# A nanobody against a mycobacterial antitermination regulator

Let us start with a glycine. It sits in a helix of our target, a transcription antitermination regulator from Mycobacterium, and with no side chain it leaves the helix backbone open to a partner. Our partner is a nanobody, numbered sequentially along its chain. Every structure and outcome here is computed, and none has been checked at the bench.

The target sequence, possibly a single domain of the protein: MHHHHHHPHPRPGDHRSRREIDQAIGALMGIRRCSAEDALQEIAQAVHTTGIGIGGVSRALLDTVAGPAEPGAGPAHAHWATVLALPAREAPP

The starting nanobody: QVQLVESGGALVQPGGSLRLSCAASGFTVRSAVGRWYRQAPGKEREWVAGMLPGSGRTSYEDSVKGRFTISRDDARNTVYLQMNSLKPEDTAVYYCNVIDYDEYWGQGTQVTVSS

Folding the sequences together gives this model.
């Protein structure tokens, strides 16, 4: 008797992460005054640089846009704190 | 067309309270990062408080923690800043800021805390 049963590896967070990714794209477009394609490229580069998945990078971006990260917040937050000029880099419109 | 309309700035005595409002049209505040900044005379504009889209998780500059509260009313499409235990050093023009696919600023509202 052989056993062919295999438990599929789940991919947790995919559905929630999609919404956060969209929100992160929007936030980055607003800060950078760039296209959605450019924003997604920058988020993808952050994934490559940090080794953190796109959901985690996107959440960290949103946190960083909302305000300065707390000390010890983690590598994704540190990445965004370094590459973003926060707060309020530009004068009001 | 997007508009942010701020209100609520006033002259108040130390220890007093004010609530600032930032009414938005042309986009949904629930889907945006909401922020408040302030600028005192002769100083750089500084971040005061922020709120994430959706969940509404908040963060605050150290000097206002426990005194100020950023909030959102999704039905009214409005962001608020409740300011309690006001001090003379809170005197500033307060700016509402929202970021969705673009970044928008209000015109500012003057808060003056003086005896």
């Amino acid at each position: 008797m052989h056993h062919h049963h295999h438990h599929p590896h789940p991919r947790p967070g995919d559905h929630r992460s999609r919404r956060e990714i969209d929100q992160a794209i929007g936030a980055l477009m607003g800060i950078r005054r760039c296209s959605a394609e450019d924003a997604l490229q920058e988020i993808a580069q952050a994934v490559h640089t940090t080794g953190i998945g796109i959901g985690g990078v996107s959440r960290a971006l949103l946190d960083t846009v909302a305000g300065p990260a707390e000390p010890g917040a983690g590598p994704a937050h540190a990445h965004w704190a370094t590459v973003l000029a926060l707060p309020a880099r530009e004068a009001p419109p | 067309q997007v508009q942010l309309v701020e209100s609520g700035g006033a002259l108040v005595q130390p220890g007093g309270s004010l609530r600032l409002s930032c009414a938005a049209s042309g986009f949904t505040v629930r889907s945006a990062v909401g922020r408040w900044y302030r600028q005192a005379p002769g100083k750089e504009r500084e971040w005061v408080a922020g709120m994430l889209p959706g969940s509404g998780r908040t963060s605050y500059e150290d000097s206002v923690k426990g005194r100020f509260t950023i909030s959102r009313d999704d039905a009214r499409n409005t962001v608020y800043l409740q300011m309690n235990s006001l001090k003379p050093e809170d005197t500033a023009v307060y700016y509402c800021n929202v970021i969705d696919y673009d970044e928008y600023w209000g015109q500012g509202t003057q808060v003056t805390v003086s005896s």

Our glycine is the target's Gly26. The nanobody's CDR3 loop lies along that helix, touching Gly26, Ala27, Met29 and Gly30. CDR1 meets the target's Val65 and Ala66, while CDR2 meets Gln23, Leu62 and Asp63. From the nanobody's framework, Trp47 hydrogen-bonds to the backbone of the target's Ala66, and Trp105 rests on its Pro92.

Edits are always to the nanobody, and each variant is built on and compared with the best design so far, which we call the template.

## Y101R

Tyr101, in CDR3, lies against the target's Gly26 and Met29, and we make it an arginine. Per the model, binding moves sharply downward. The variant finds no dependable position on the target. Perhaps, in this loop, a flexible charged chain cannot replace the ring's flat packing. We keep the starting design.

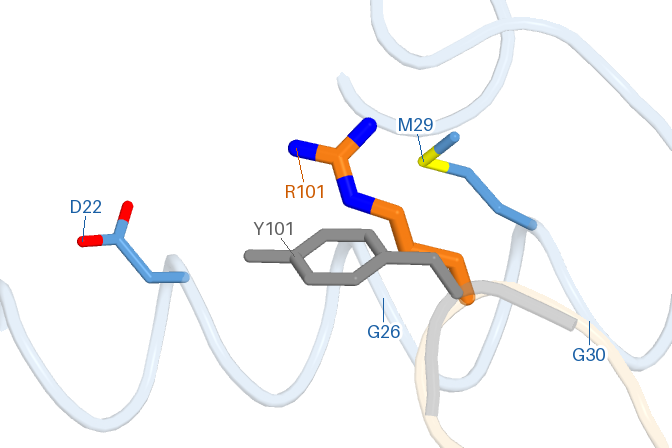
Y101R, overlaid on the template's pose near target Gly26 and Met29, with the old side chain gray, the new one orange and target residues blue. The close-ups each come from a single predicted structure, whose polar contacts are dashed; the description keeps to bonds found in a majority of the models.

## E103D

Glu103, also in CDR3, only grazes the target's Gly30. Aspartate keeps its charge on a shorter chain. With this edit, the nanobody is expected to underperform the template, and its placement becomes uncertain. So faint a contact does little to explain the loss, and glutamate stays.

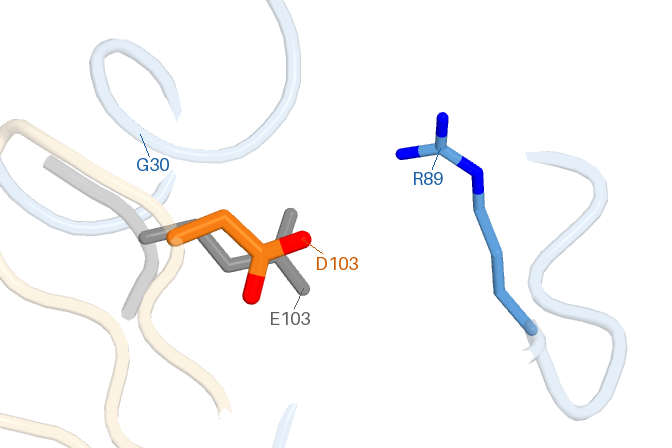
E103D beside target Gly30 and Arg89.

## S55N, D100Y and Y101R

Here three edits come together. Ser55 in CDR2 has no lasting target contact, Asp100 in CDR3 just brushes the target's Gly26, and Tyr101 covers Gly26 and Met29. With all three introduced, predicted affinity rises greatly, and this becomes the template.

Asn55 still makes no consistent contact. Tyr100 packs on Gly26, while Arg101 forms a backbone-to-backbone hydrogen bond with that glycine and leans on Met29. The nanobody's Ile99 also reaches the target's Ile31. Notice that Y101R fared badly alone. Plausibly it needs a neighboring ring to take over the glycine surface, though this variant cannot divide the credit.

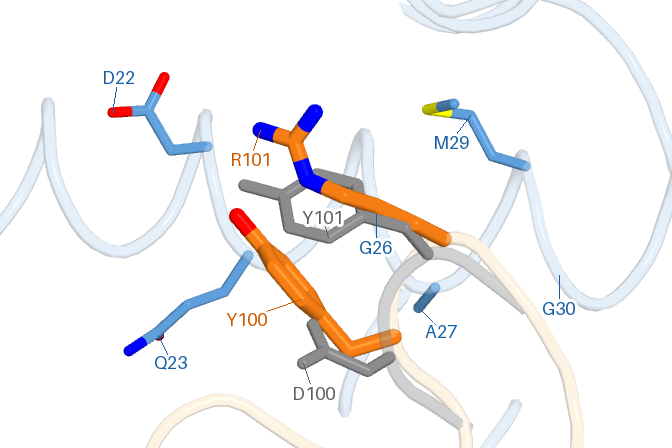
D100Y and Y101R along target Asp22, Gln23, Gly26 and Met29.

## R101Y

Now we turn Arg101, with its contacts to the target's Gly26 and Met29, back into tyrosine. Predicted binding after this edit is much reduced. Tyr101 keeps the backbone hydrogen bond and packs on both residues, but Tyr100 loses Gly26 and Ile99 loses the target's Ile31. The two rings may compete for one patch. Arginine contributes in this setting, and we keep it.

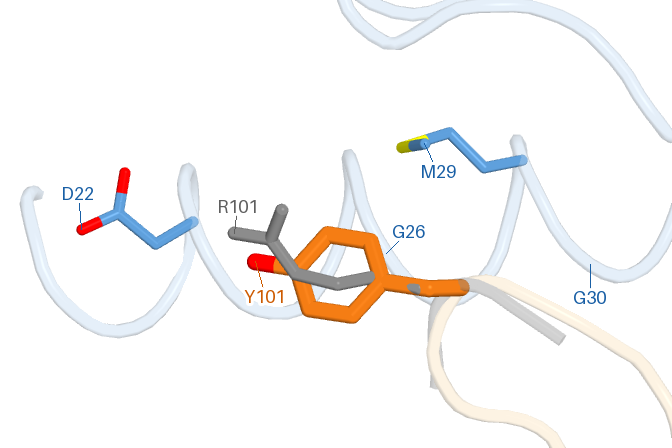
R101Y near target Gly26 and Met29.

## R35S

Arg35, in CDR1, hydrogen-bonds to the backbone of the target's Val65 and packs on Ala66. Changing it to serine greatly weakens predicted affinity, and no convincing complex emerges. Serine is probably too short to reach that backbone, so arginine remains.

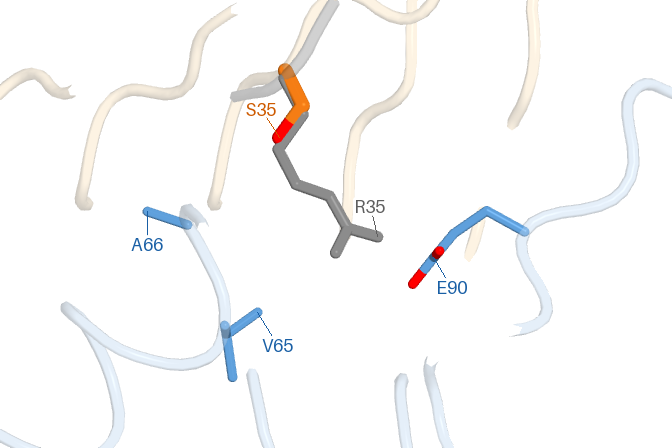
R35S, overlaid on the template's pose, near target Val65 and Ala66.

## E103L

In this template, Glu103 sits close to a like charge, the target's Glu90. We replace it with uncharged leucine. Modelled binding moves steeply downward. Leu103 only skims the target's Gly30, Ile31 and Arg33, and the nanobody's Asp62 now approaches the target's Glu70. One possible repulsion seems traded for another, though that would not explain the aspartate result. We retain Glu103.

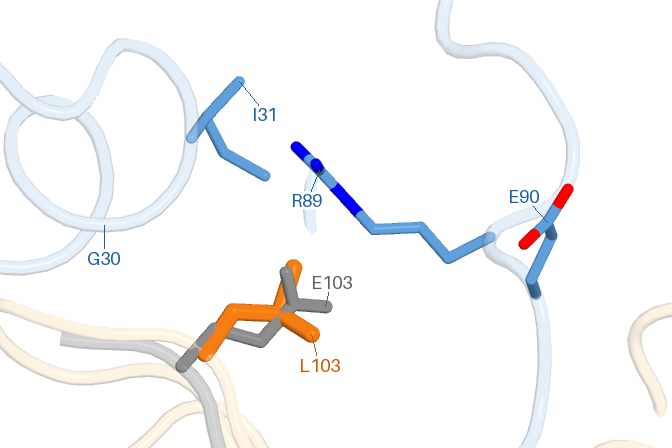
E103L among target Gly30, Ile31, Arg89 and Glu90.

## Y100L

Tyr100 rests on the target's Gly26, and here it becomes leucine. As long as this edit is included, the nanobody is predicted to fall far short of the template. The model cannot place it reliably. A branched side chain likely fits the exposed helix backbone less well than a flat ring, and tyrosine stays.

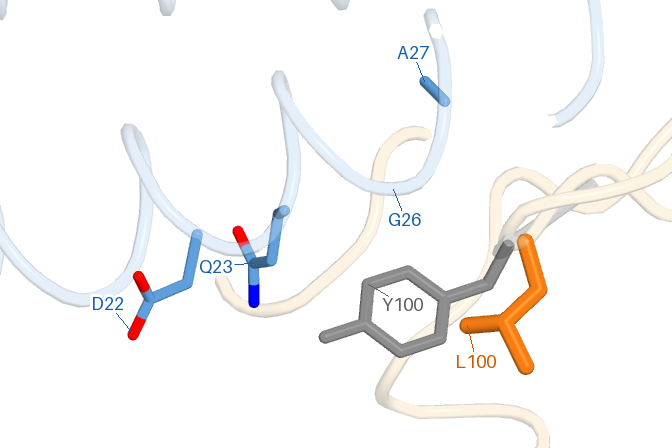
Y100L, overlaid on the template's pose, facing target Asp22, Gln23 and Gly26.

## S31N

Ser31, in CDR1, has no regular contact with the target. With asparagine introduced, computed affinity rises, and we carry the edit forward.

Asn31 packs against the target's Gln23 and hydrogen-bonds to it, presumably because its amide reaches farther than serine's hydroxyl. CDR3 gains too: Tyr100 now packs on and hydrogen-bonds to the target's Asp22, and Arg101 forms a salt bridge with the same aspartate. One added contact appears to settle the neighboring loop.

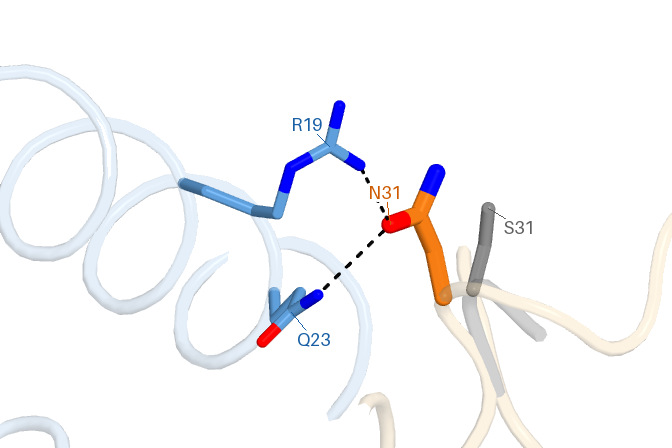
S31N beside target Arg19 and Gln23.

## S59F

Ser59, in CDR2, lightly touches the target's Ala66 and Gly67, and we give it a phenyl ring. Binding after this edit is predicted to be much weaker, with no trustworthy arrangement of the two proteins. There may be too little room where the nanobody's Trp47 already packs. Serine remains.

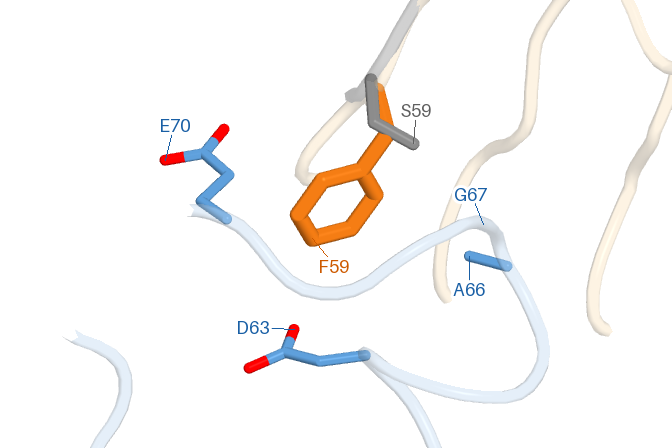
S59F, overlaid on the template's pose, near target Ala66 and Gly67.

## R101F

Arg101 now pairs with the target's Asp22, as well as holding Gly26 and Met29. Changing it to phenylalanine weakens modelled affinity considerably. Phe101 retains the backbone bond and packs on Gly26 and Met29, but the salt bridge goes. So do Tyr100's hydrogen bond to Asp22 and Asn31's contacts with Gln23. As with tyrosine, a second ring seems to disturb its neighbors, and the template stands.

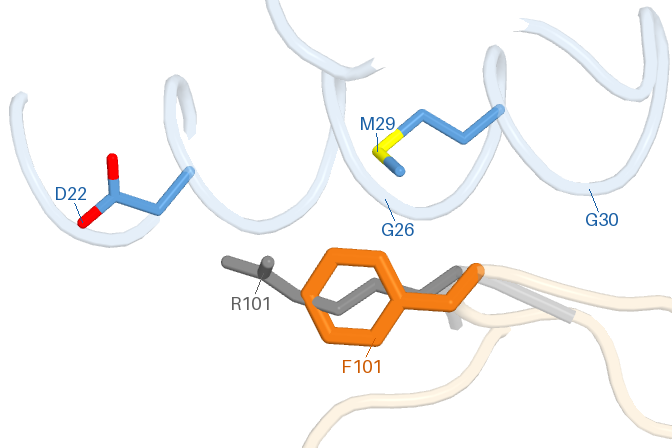
R101F near target Asp22, Gly26 and Met29.

## R101G

Next we remove the side chain of Arg101, which reaches the target's Asp22 and Met29. Per the model, binding drops a long way, and the docking is left unresolved. Glycine could in principle still make the backbone bond, but it offers no charge or side-chain packing and may loosen the loop. We stay with arginine.

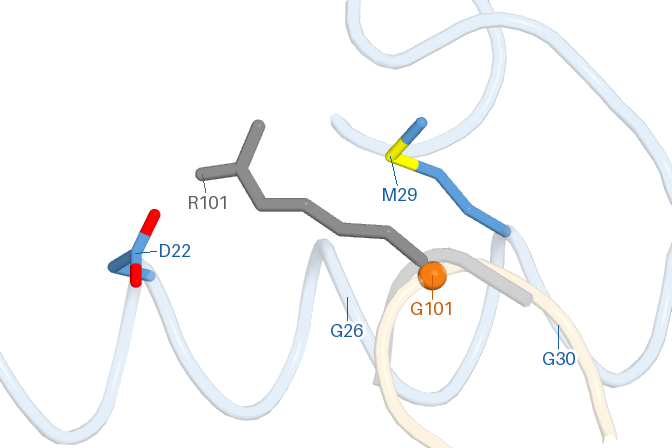
R101G, overlaid on the template's pose, near target Asp22, Gly26 and Met29.

## L52E

Leu52, in CDR2, packs on the target's Leu62 and Asp63. With glutamate here, the nanobody is expected to underperform the template badly. No well-defined complex results, probably because a carboxylate suits neither a greasy leucine nor another acid. The edit is dropped.

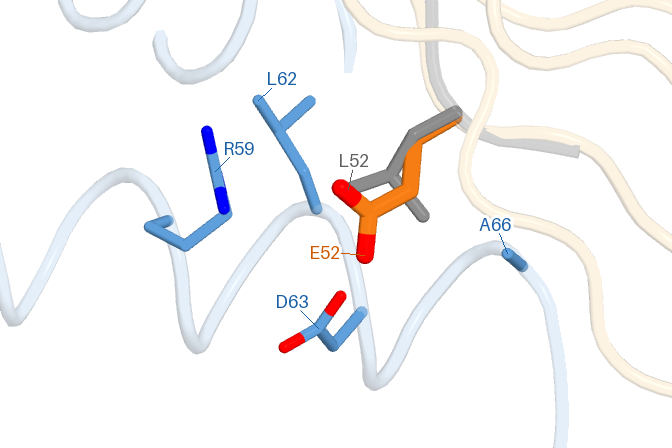
L52E, overlaid on the template's pose, facing target Leu62 and Asp63.

## L52H, I99F and R101L

This variant alters Leu52, on the target's Leu62 and Asp63; Ile99, on Ala27, Gly30 and Ile31; and Arg101, on Asp22, Gly26 and Met29. With these edits introduced, predicted affinity falls steeply, and the binding geometry is uncertain. Added polarity at 52, crowding at 99 and lost charge at 101 could each contribute, but we cannot separate them. None is kept.

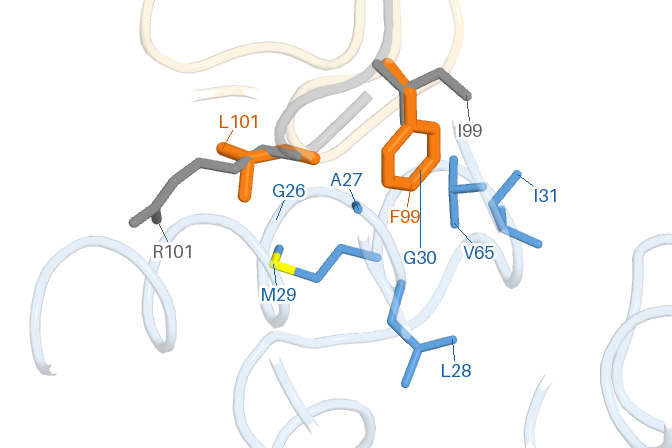
I99F and R101L, overlaid on the template's pose, along target Gly26, Ala27, Met29 and Ile31.

## N31E, S59V and I99K

Asn31 bonds to the target's Gln23, Ser59 brushes Ala66 and Gly67, and Ile99 covers Ala27, Gly30 and Ile31. Computed binding after changing all three is greatly reduced, and the model offers no firm placement. Lysine's charge on a nonpolar patch is one suspect, although the other edits may share the blame. The template is unchanged.

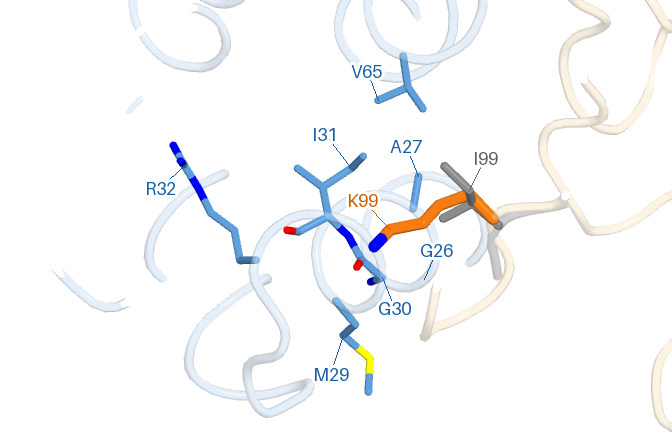
I99K, overlaid on the template's pose, near target Ala27, Gly30 and Ile31.

## Y100S

Tyr100 spans the target's Asp22, Gln23 and Gly26, with a hydrogen bond to Asp22. Swapping it for serine severely weakens predicted affinity and leaves the complex poorly defined. Serine has a hydroxyl but little reach. Together with the leucine result, this suggests that the ring matters, and we keep it.

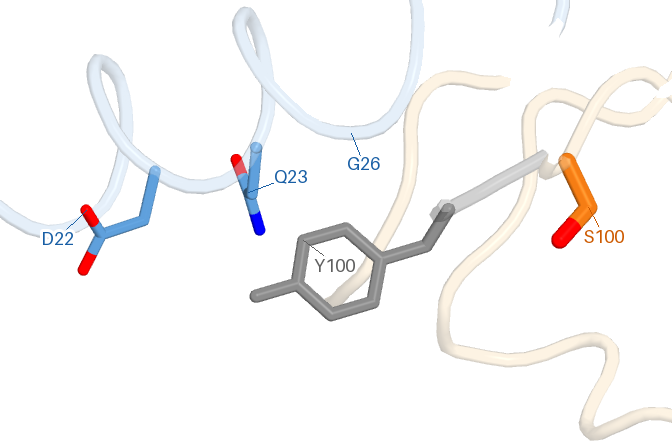
Y100S facing target Asp22, Gln23 and Gly26.

## V33A

Val33, in CDR1, nestles against the target's Val65 and Ala66, and we trim it to alanine. Modelled binding moves far downward, without a credible docked structure. Losing two methyl groups likely leaves a gap in the nonpolar packing. Valine stays.

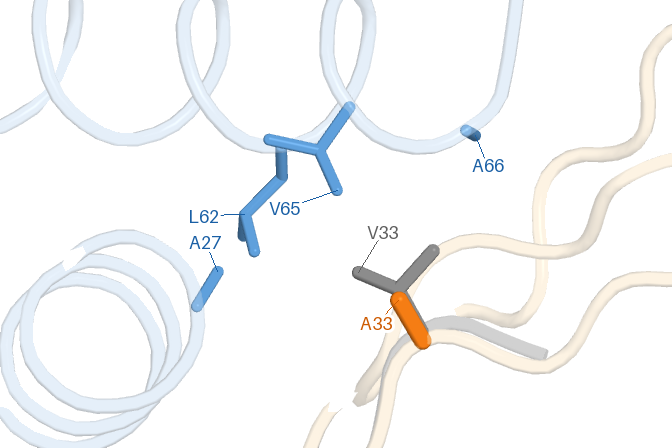
V33A, overlaid on the template's pose, near target Val65 and Ala66.

## L52V

We return to Leu52, against the target's Leu62 and Asp63, and shorten it to valine. With this edit included, the nanobody is predicted to outbind the template. Val52 keeps the contact with Leu62 and no longer presses on Asp63. It may be that a compact nonpolar group serves the leucine without crowding the acid, which would also fit the glutamate result. We adopt the edit.

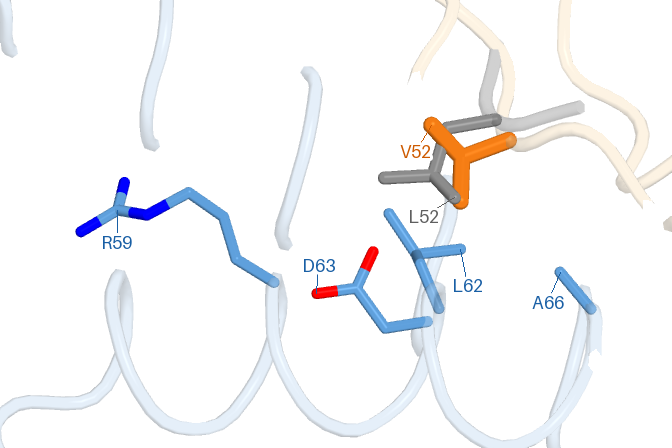
L52V beside target Leu62 and Asp63.

## The resulting design

That variant is our best overall, carrying S31N, L52V, S55N, D100Y and Y101R. It has a confidently modelled interface and is predicted to bind far better than the starting nanobody.

Its sequence: QVQLVESGGALVQPGGSLRLSCAASGFTVRNAVGRWYRQAPGKEREWVAGMVPGNGRTSYEDSVKGRFTISRDDARNTVYLQMNSLKPEDTAVYYCNVIYRDEYWGQGTQVTVSS

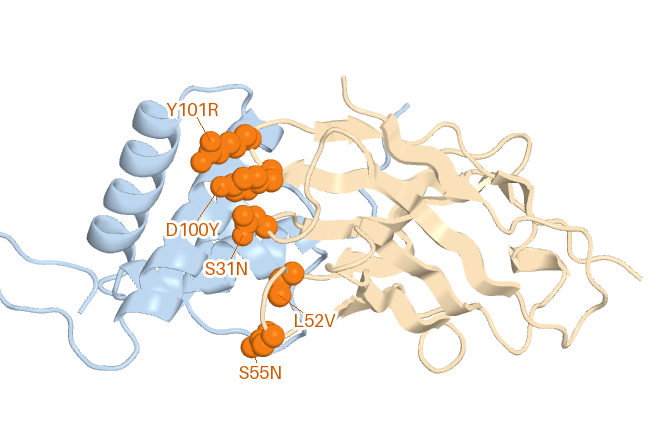
The whole final complex, with the target pale blue, the nanobody pale orange and the side chains that differ from the start as orange spheres.

## What this target wants

Around the target's Gly26, the predictions favor a flat ring next to a long positive side chain. The nanobody's Tyr100 covers the glycine, Arg101 bonds to it through the backbone, and both engage the target's Asp22. Arginine is favored only in designs that also have that tyrosine. Alongside them, the amide of Asn31 suits Gln23, and nonpolar Ile99 sits on Ala27, Gly30 and Ile31.

On the target's Leu62, Val65 and Ala66, the predictions favor valines at nanobody positions 52 and 33, with Arg35 reaching the target backbone. Other contacts in the final model go untested by edits: Trp47 on the target's Ala66 to Pro68, Pro53 on Gln23 and Leu62, Tyr37 and Trp105 on Pro92, and salt bridges from Arg57 to Asp63 and from Lys65 to Glu70.

Finally, the predictions argue against shortening the nanobody's side chains at 33 or 35, an acid at 52, a bulky ring at 59, aspartate or leucine at 103, losing the ring at 100, and, once that ring is in place, a second ring or a glycine at 101.